Shaping a minibinder to a mixed sheet-and-loop surface

A binder at this site has to cover greasy side chains that lie among charged and polar ones. Burying the first kind is generally favorable, while burying the second is costly unless each finds a partner. The surface, formed by strands and neighboring loops, belongs to a Sphingobacterium psychroaquaticum protein annotated as a polyketide cyclase/dehydrase and lipid transport protein. All structures here, and all verdicts on binding, are computed rather than measured.

Target sequence: MLLLLSQQESYAQMAAAKKVNWDVEHKVSLNATSGYVWNIIKDDKLSTKASNGFVKSITIDDATMPIDRTVYFADGTKRGERVTQMEDQHKLMVIHVAKESLDPGIDDLEIAIFNQANDADTVTELTWRILIKGDKEAKEKAKAKILTELKQYELGIQKMVPSKSIPAMRMQ

Starting binder, 77 residues: MFRYTKEFKKQVRAFLKEYGVPSKGFDKLYFGDDDDEDIVVTSEEFYDLQESLIQLLEKKMGDAYDLVRRFLQQFLQ

The two are predicted to dock like this:
């Protein structure tokens, strides 16, 4: 009886909703409007430039949602991607790596990209969040690879931002 | 920005109930105790809710991504 009550409580706790534990979270603050940053992220050519040379090109294979695209890396490798969400109103983009491009032991790799500006829309925080389904060791390798890529995007996009945001009160 | 109206909150609870998933913990995390107060959320907060829904349903069933997306898209007009 006591053992059954303990198991029932543990099951209920395990079934309760929890905040998502991300495998990777990478943030960068940019002196730019949220619209400016979003336009870089959603555009295949501007996002290629933002990769700091890590990405050579992006080819759109099917532009109808969900968008199918291929990322060609400077090292000669490639990654198929499916853009499953592109929410202009929320400035949210969600990408799933194509199954054939997943590393051994990885069942899914989801990349979420979003931004949030301060009240004055002069500074924007750009966030990448990554969810990885797969074997523990394969996940650790995938985390290291994606973080290297995101650090290059951070460097590249910082070069594309104007040197200073112009506050609304200074425009006369 | 997305707005969690009284109707949206009700529809999420009904969705969870339809699939036999308790909603109490989810309510506390995302909707609070005052159903009459709309909640304006950022892209981060909306994405967190979406992924929490997916993970919660996947504990009860297999892949729930398309199911949750189809449900949520009704409110992204």
């Amino acid at each position: 009886m006591l053992l059954l009550l303990s198991q029932q409580e543990s099951y209920a706790q395990m079934a309760a909703a929890k905040k998502v534990n991300w495998d990777v979270e990478h943030k960068v603050s940019l002196n730019a409007t949220s619209g400016y940053v979003w336009n870089i992220i959603k555009d295949d050519k501007l996002s290629t430039k933002a990769s700091n040379g890590f990405v050579k090109s992006i080819t759109i294979d099917d532009a109808t949602m969900p968008i199918d695209r291929t990322v060609y890396f400077a090292d000669g490798t490639k990654r198929g991607e499916r853009v499953t969400q592109m929410e202009d109103q929320h400035k949210l983009m969600v990408i799933h790596v194509a199954k054939e491009s997943l590393d051994p032991g990885i069942d899914d790799l989801e990349i979420a990209i979003f931004n949030q500006a301060n009240d004055a829309d002069t500074v924007t925080e750009l966030t990448w969040r990554i969810l990885i389904k797969g074997d523990k060791e394969a996940k650790e390798k995938a985390k290291a690879k994606i973080l290297t890529e995101l650090k290059q995007y951070e460097l590249g996009i910082q070069k594309m931002v104007p040197s200073k945001s112009i506050p609304a009160m200074r425009m006369q | 920005m997305f707005r969690y109206t009284k109707e949206f909150k009700k529809q999420v609870r009904a969705f969870l109930k339809e699939y036999g998933v308790p909603s109490k913990g989810f309510d506390k995390l995302y909707f609070g105790d005052d159903d009459d107060e709309d909640i304006v959320v950022t892209s981060e907060e909306f994405y967190d809710l979406q992924e929490s829904l997916i993970q919660l349903l996947e504990k009860k069933m297999g892949d729930a991504y398309d199911l949750v997306r189809r449900f949520l898209q009704q409110f992204l007009q």

The binder makes most of its contacts through helix 3, with support from strand 1 and helices 2 and 4. Each step applies one or more swaps to the reference, the best design so far, which is initially the starting binder.

According to the prediction, the S43→N variant binds the target worse than the reference. The binder's S43, on helix 3, hydrogen-bonds to the backbone of target H90. The asparagine variant cannot be placed reliably, so no contacts are available to explain the result. The serine stays.

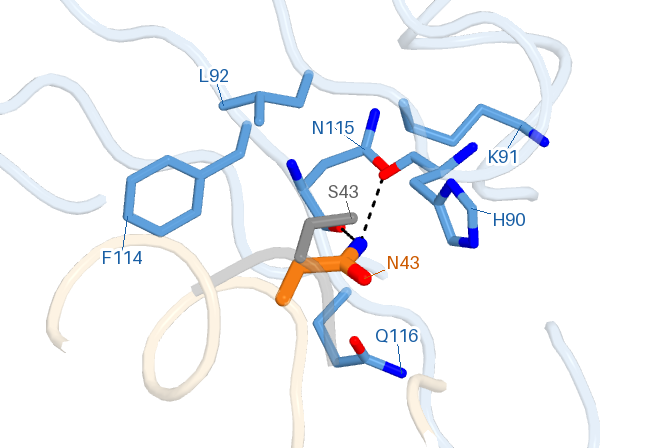
S43→N near target H90, F114 and N115, with the old side chain gray, the new one orange and target residues blue. Throughout, dashed lines are the polar contacts of just the one model drawn; a bond that most other predictions lack is treated as absent in the text.

According to the structural model, Y47→W/E51→Q greatly increases binding. On helix 3, Y47 lies against target W22, L92, V94 and A112. The larger tryptophan covers target V20, A112, F114, R129 and L131, and keeps the hydrogen bond to E110. The binder's E51 sits near that same acid, whereas neutral Q51 hydrogen-bonds to it. Broader packing and relief of repulsion may both contribute, but their shares cannot be separated. This becomes the reference.

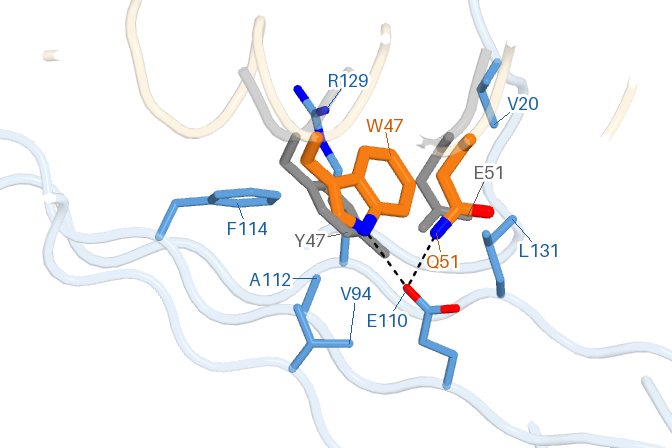
Y47→W/E51→Q beside target V20, E110, F114 and L131.

If S43→A/W47→Y/Y65→E is applied, binding is expected to fall sharply. Position 43 only grazes the target before and after. Tyrosine at 47 gives up target V20, R129 and L131. On helix 4, E65 still reaches target H96 but loses T84 and brings negative charge near D108 and E110. Lost packing and new repulsion are both plausible causes, and the reference stands.

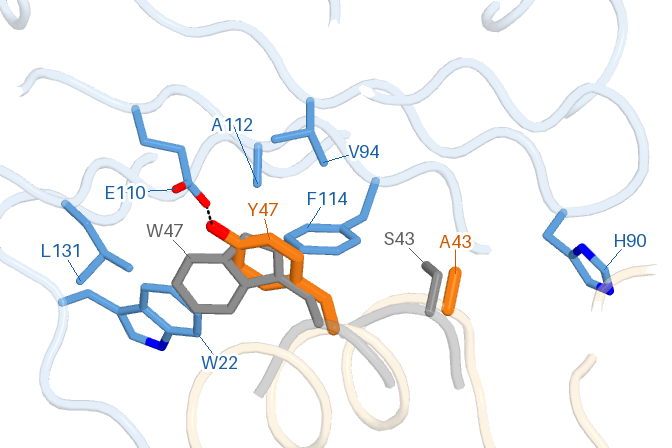
W47→Y and S43→A near target H90, E110, F114 and L131.

F26→V/E44→W/Q51→R versus the reference: much weaker, by prediction. In the reference, F26 on helix 2 brushes target A17, E44 on helix 3 forms salt bridges with target K27 and R129, and Q51 bonds to target E110. The bulkier replacements on helix 3 might crowd the interface, but without a trustworthy model of the complex that is a guess. None is kept.

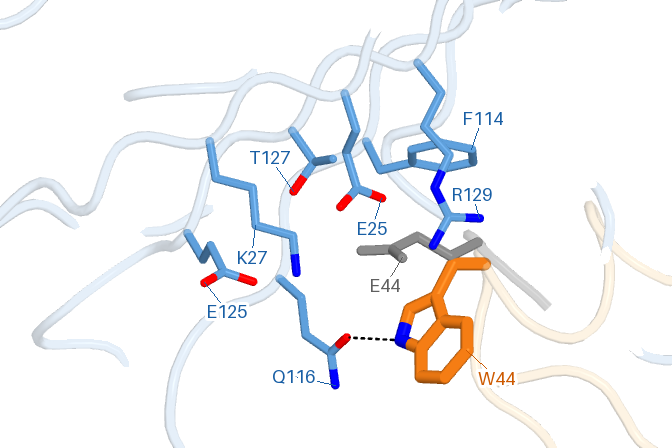
E44→W among target K27, F114 and R129.

With K24→L/L29→M/E44→G, the modelled interaction is undermined. On helix 2, L24 loses the lysine's contact with target M14, while M29 lies on target A17, K18 and K19 just as leucine does. Glycine at 44 keeps only a backbone hydrogen bond to target R129, and neither it nor W47 packs against target F114. Uncovering this patch may be the cost, and the reference is unchanged.

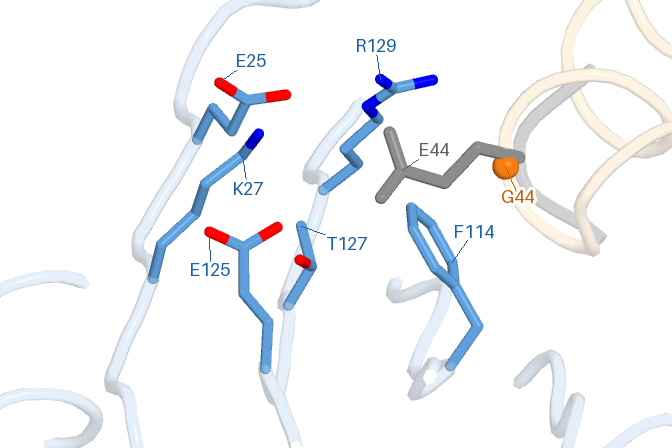
E44→G near target K27, F114 and R129.

The F2→Y/S43→N/E44→M variant is predicted to bind better than the reference. On strand 1, Y2 keeps the ring contact with target H90 and adds a hydrogen bond to E87. N43 bonds to the target backbone at H90, K91 and N115, and to Q116. M44 gives up glutamate's salt bridges, but also its unfavorable closeness to target E25 and E125, and lies across F114, Q116, T127 and R129.

All three swaps enter the reference. Asparagine alone scores against the starting design in the first step, so its value probably depends on its neighbors.

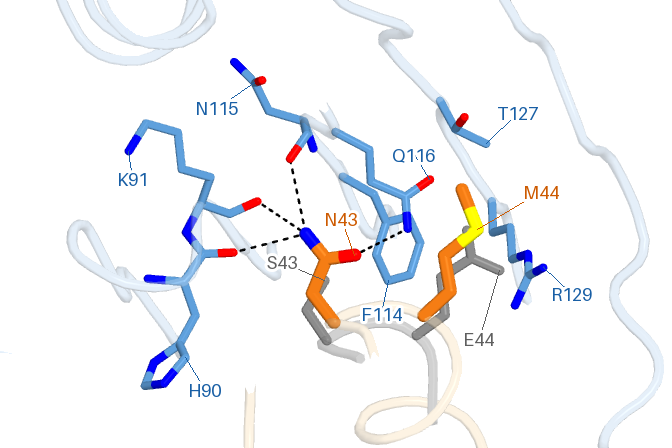
E44→M and S43→N against target H90, K91, F114, N115 and Q116.

In the structural model, Y2→R/L56→I/R69→K greatly decreases binding. R2 forms a salt bridge with target E87, while the shorter K69 on helix 4 loses one. I56, on helix 3, settles against target A17. Meanwhile N43 loses its bonds to the backbone of target K91 and N115, suggesting that a new ion pair may not repay a disturbed network nearby. The swaps are dropped.

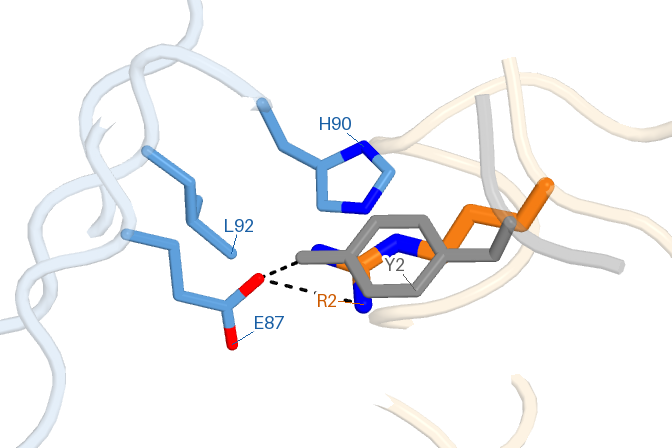
Y2→R beside target E87, H90 and L92.

If Y2→E/N43→H/L56→I is applied, predicted binding goes down steeply. E2 hydrogen-bonds to target H90 but no longer packs against it. H43 reaches target E87 and abandons asparagine's backbone bonds, perhaps because a rigid ring cannot match the amide's geometry. I56 again rests on target A17. The reference stays.

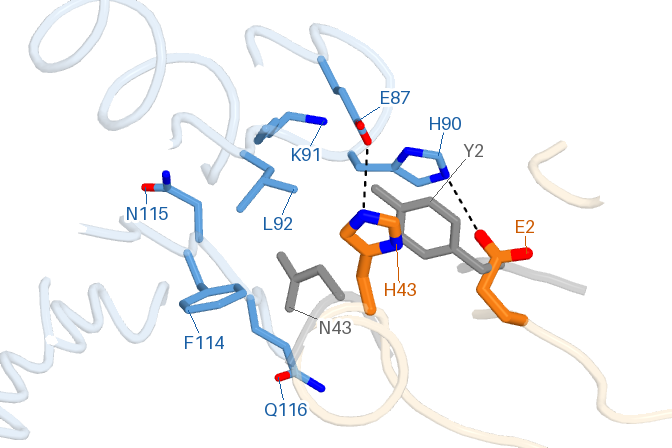
N43→H and Y2→E near target E87, H90, K91 and N115.

Y65→N versus the reference: stronger in the prediction. Y65 packs against target T84 and H96 and hydrogen-bonds to T84 and Q85, whereas N65 only skims H96, D108, E110 and K133. The binder's R69 moves against target T84 and loses its salt bridge to E87. These contacts do not explain the gain, though a smaller neutral residue may let helix 4 settle more easily. N65 joins the reference.

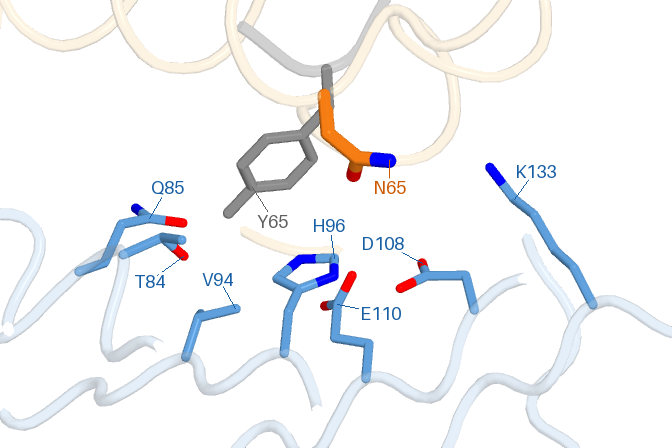
Y65→N near target T84, Q85, H96 and D108.

Owing to F26→L/L29→A/F46→L, the computed interaction is badly undermined. F26 and L29 together cover the target loop from A17 to K19. L26 loses steady contact, and A29 scarcely reaches target K19. On helix 3, L46 loses phenylalanine's light touch on target Q85 and L92. Shrinking these side chains probably removes support for the interface, and may loosen the binder's own core. None is carried forward.

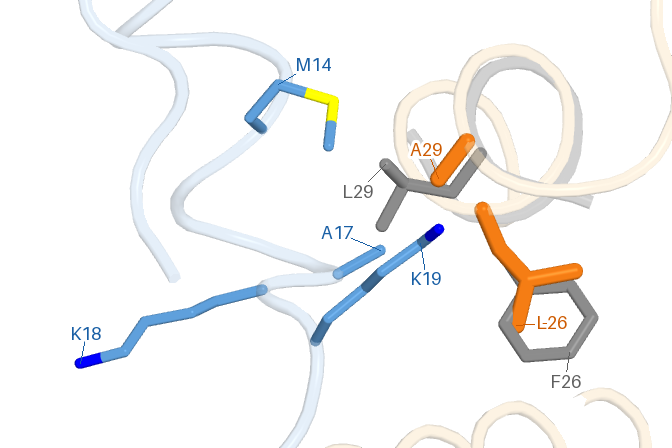
L29→A and F26→L beside target A17, K18 and K19.

According to the prediction, the D48→Y/E58→Q variant binds far worse than the reference. Both acids sit on helix 3: D48 pairs with target K19 and bonds to the backbone of V20, and E58 pairs with target K133. Neutral replacements cannot form those salt bridges, a likely cost, although the variant's placement is too uncertain to confirm it. Both acids remain.

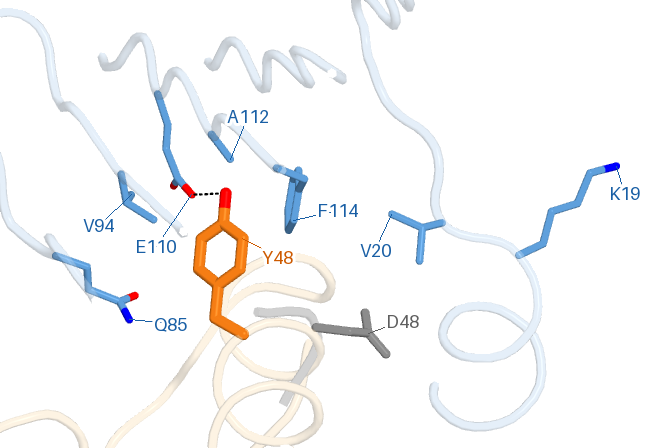
D48→Y near target K19 and V20.

The model indicates that N65→R decreases binding. Where asparagine makes only glancing contact, arginine packs against and hydrogen-bonds to target H96 and forms a salt bridge with D108. The contacts alone would suggest a gain. As with tyrosine, extra contacts here may not repay the cost of fitting a large side chain. N65 stays.

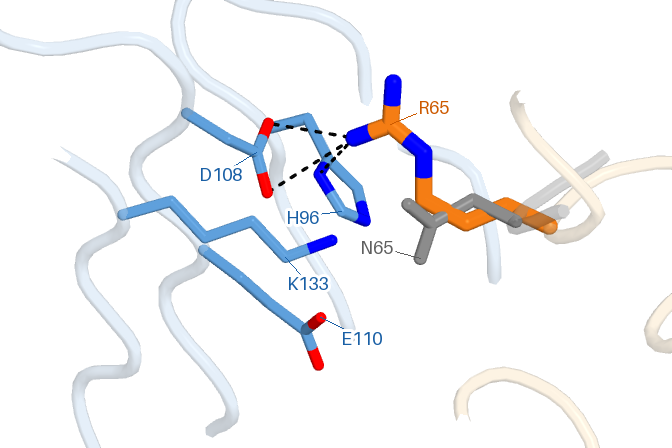
N65→R beside target H96 and D108.

If Y2→F/N43→S/E58→D is applied, binding is expected to go down. F2 lies on target H90 as tyrosine does, and D58 preserves the salt bridge to target K133. S43, however, loses asparagine's hydrogen bonds, and M44 slips off target Q116. Position 43 is thus the likeliest cause, though it is not isolated. The reference holds.

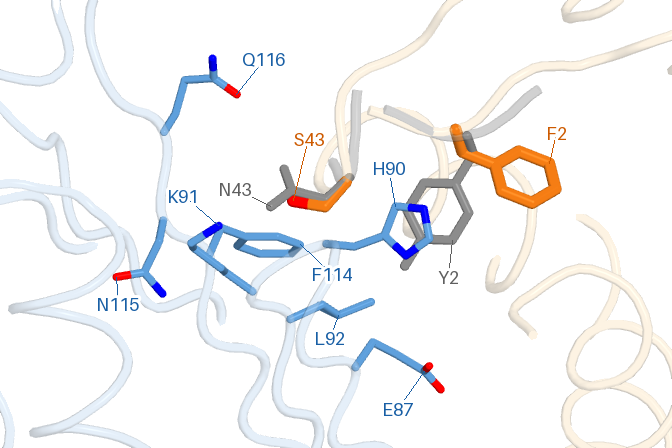
N43→S and Y2→F near target H90, K91, N115 and Q116.

Y2→Q versus the reference: much weaker, as computed. Glutamine hardly meets target H90, and N43 loses its bonds to target K91, N115 and Q116. Since this is a lone swap, it suggests that the aromatic ring both packs on H90 and helps hold the neighboring network in place. Y2 is retained.

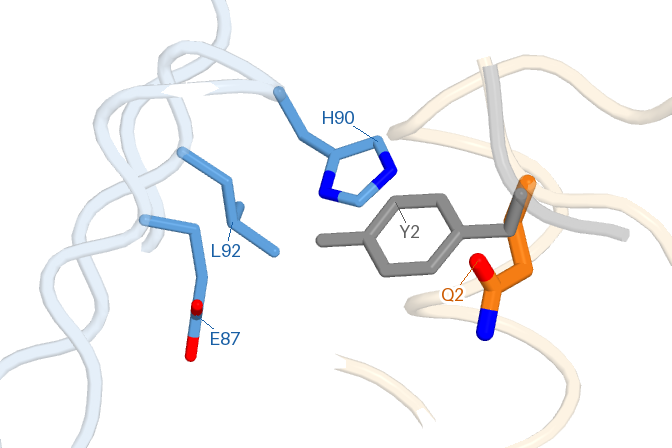
Y2→Q beside target E87, H90 and L92.

With M44→E/W47→Y, the predicted interaction is severely undermined. E44 regains a salt bridge with target R129, but sits near E25 and leaves Q116 and T127 uncovered. Y47 keeps the bond to target E110 while shifting toward L92 and V94, away from V20, F114 and L131. The pattern points again to broad packing on this patch. Both swaps are rejected.

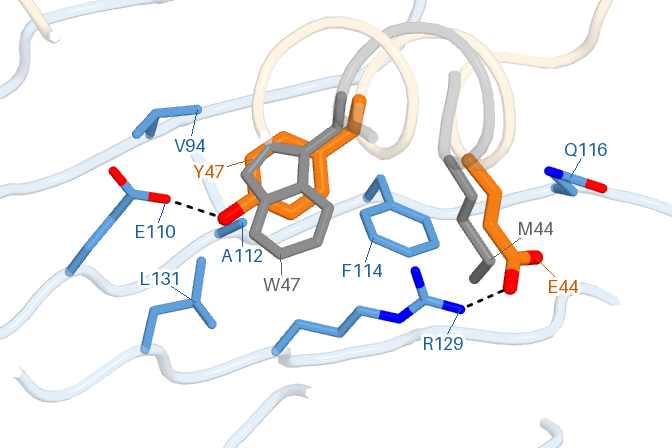
W47→Y and M44→E against target E110, F114, R129 and L131.

The best design overall carries F2→Y/S43→N/E44→M/Y47→W/E51→Q/Y65→N. It is predicted to bind far better than the starting binder, and its interface is modelled with confidence.

Its sequence: MYRYTKEFKKQVRAFLKEYGVPSKGFDKLYFGDDDDEDIVVTNMEFWDLQQSLIQLLEKKMGDANDLVRRFLQQFLQ

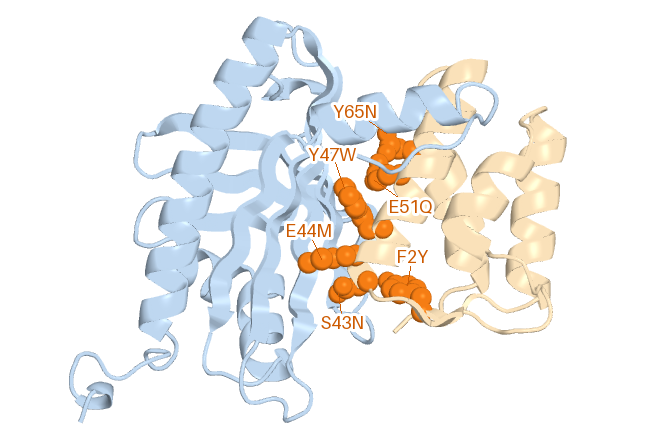
The whole final complex, with the target pale blue, the binder pale orange and side chains that differ from the start as orange spheres.

For this target, the predictions favor an interface carried by helix 3. They favor tryptophan at binder position 47 and methionine at 44 to cover the target patch around F114 and R129, and a neutral amide at 51 to partner target E110. In that setting, asparagine at 43 bonds to exposed target backbone, with an aromatic ring at 2 against target H90. Acids at 48 and 58 meet target K19 and K133, large hydrophobic residues at 26 and 29 cover the target's A17 loop, and small, neutral asparagine is preferred at 65. Several of these preferences rest on grouped swaps.

The predictions argue against placing acids beside the target's own acids, shrinking the side chains that cover its nonpolar patches, and removing the ring at position 2. They also caution against choosing a residue merely because it adds a salt bridge.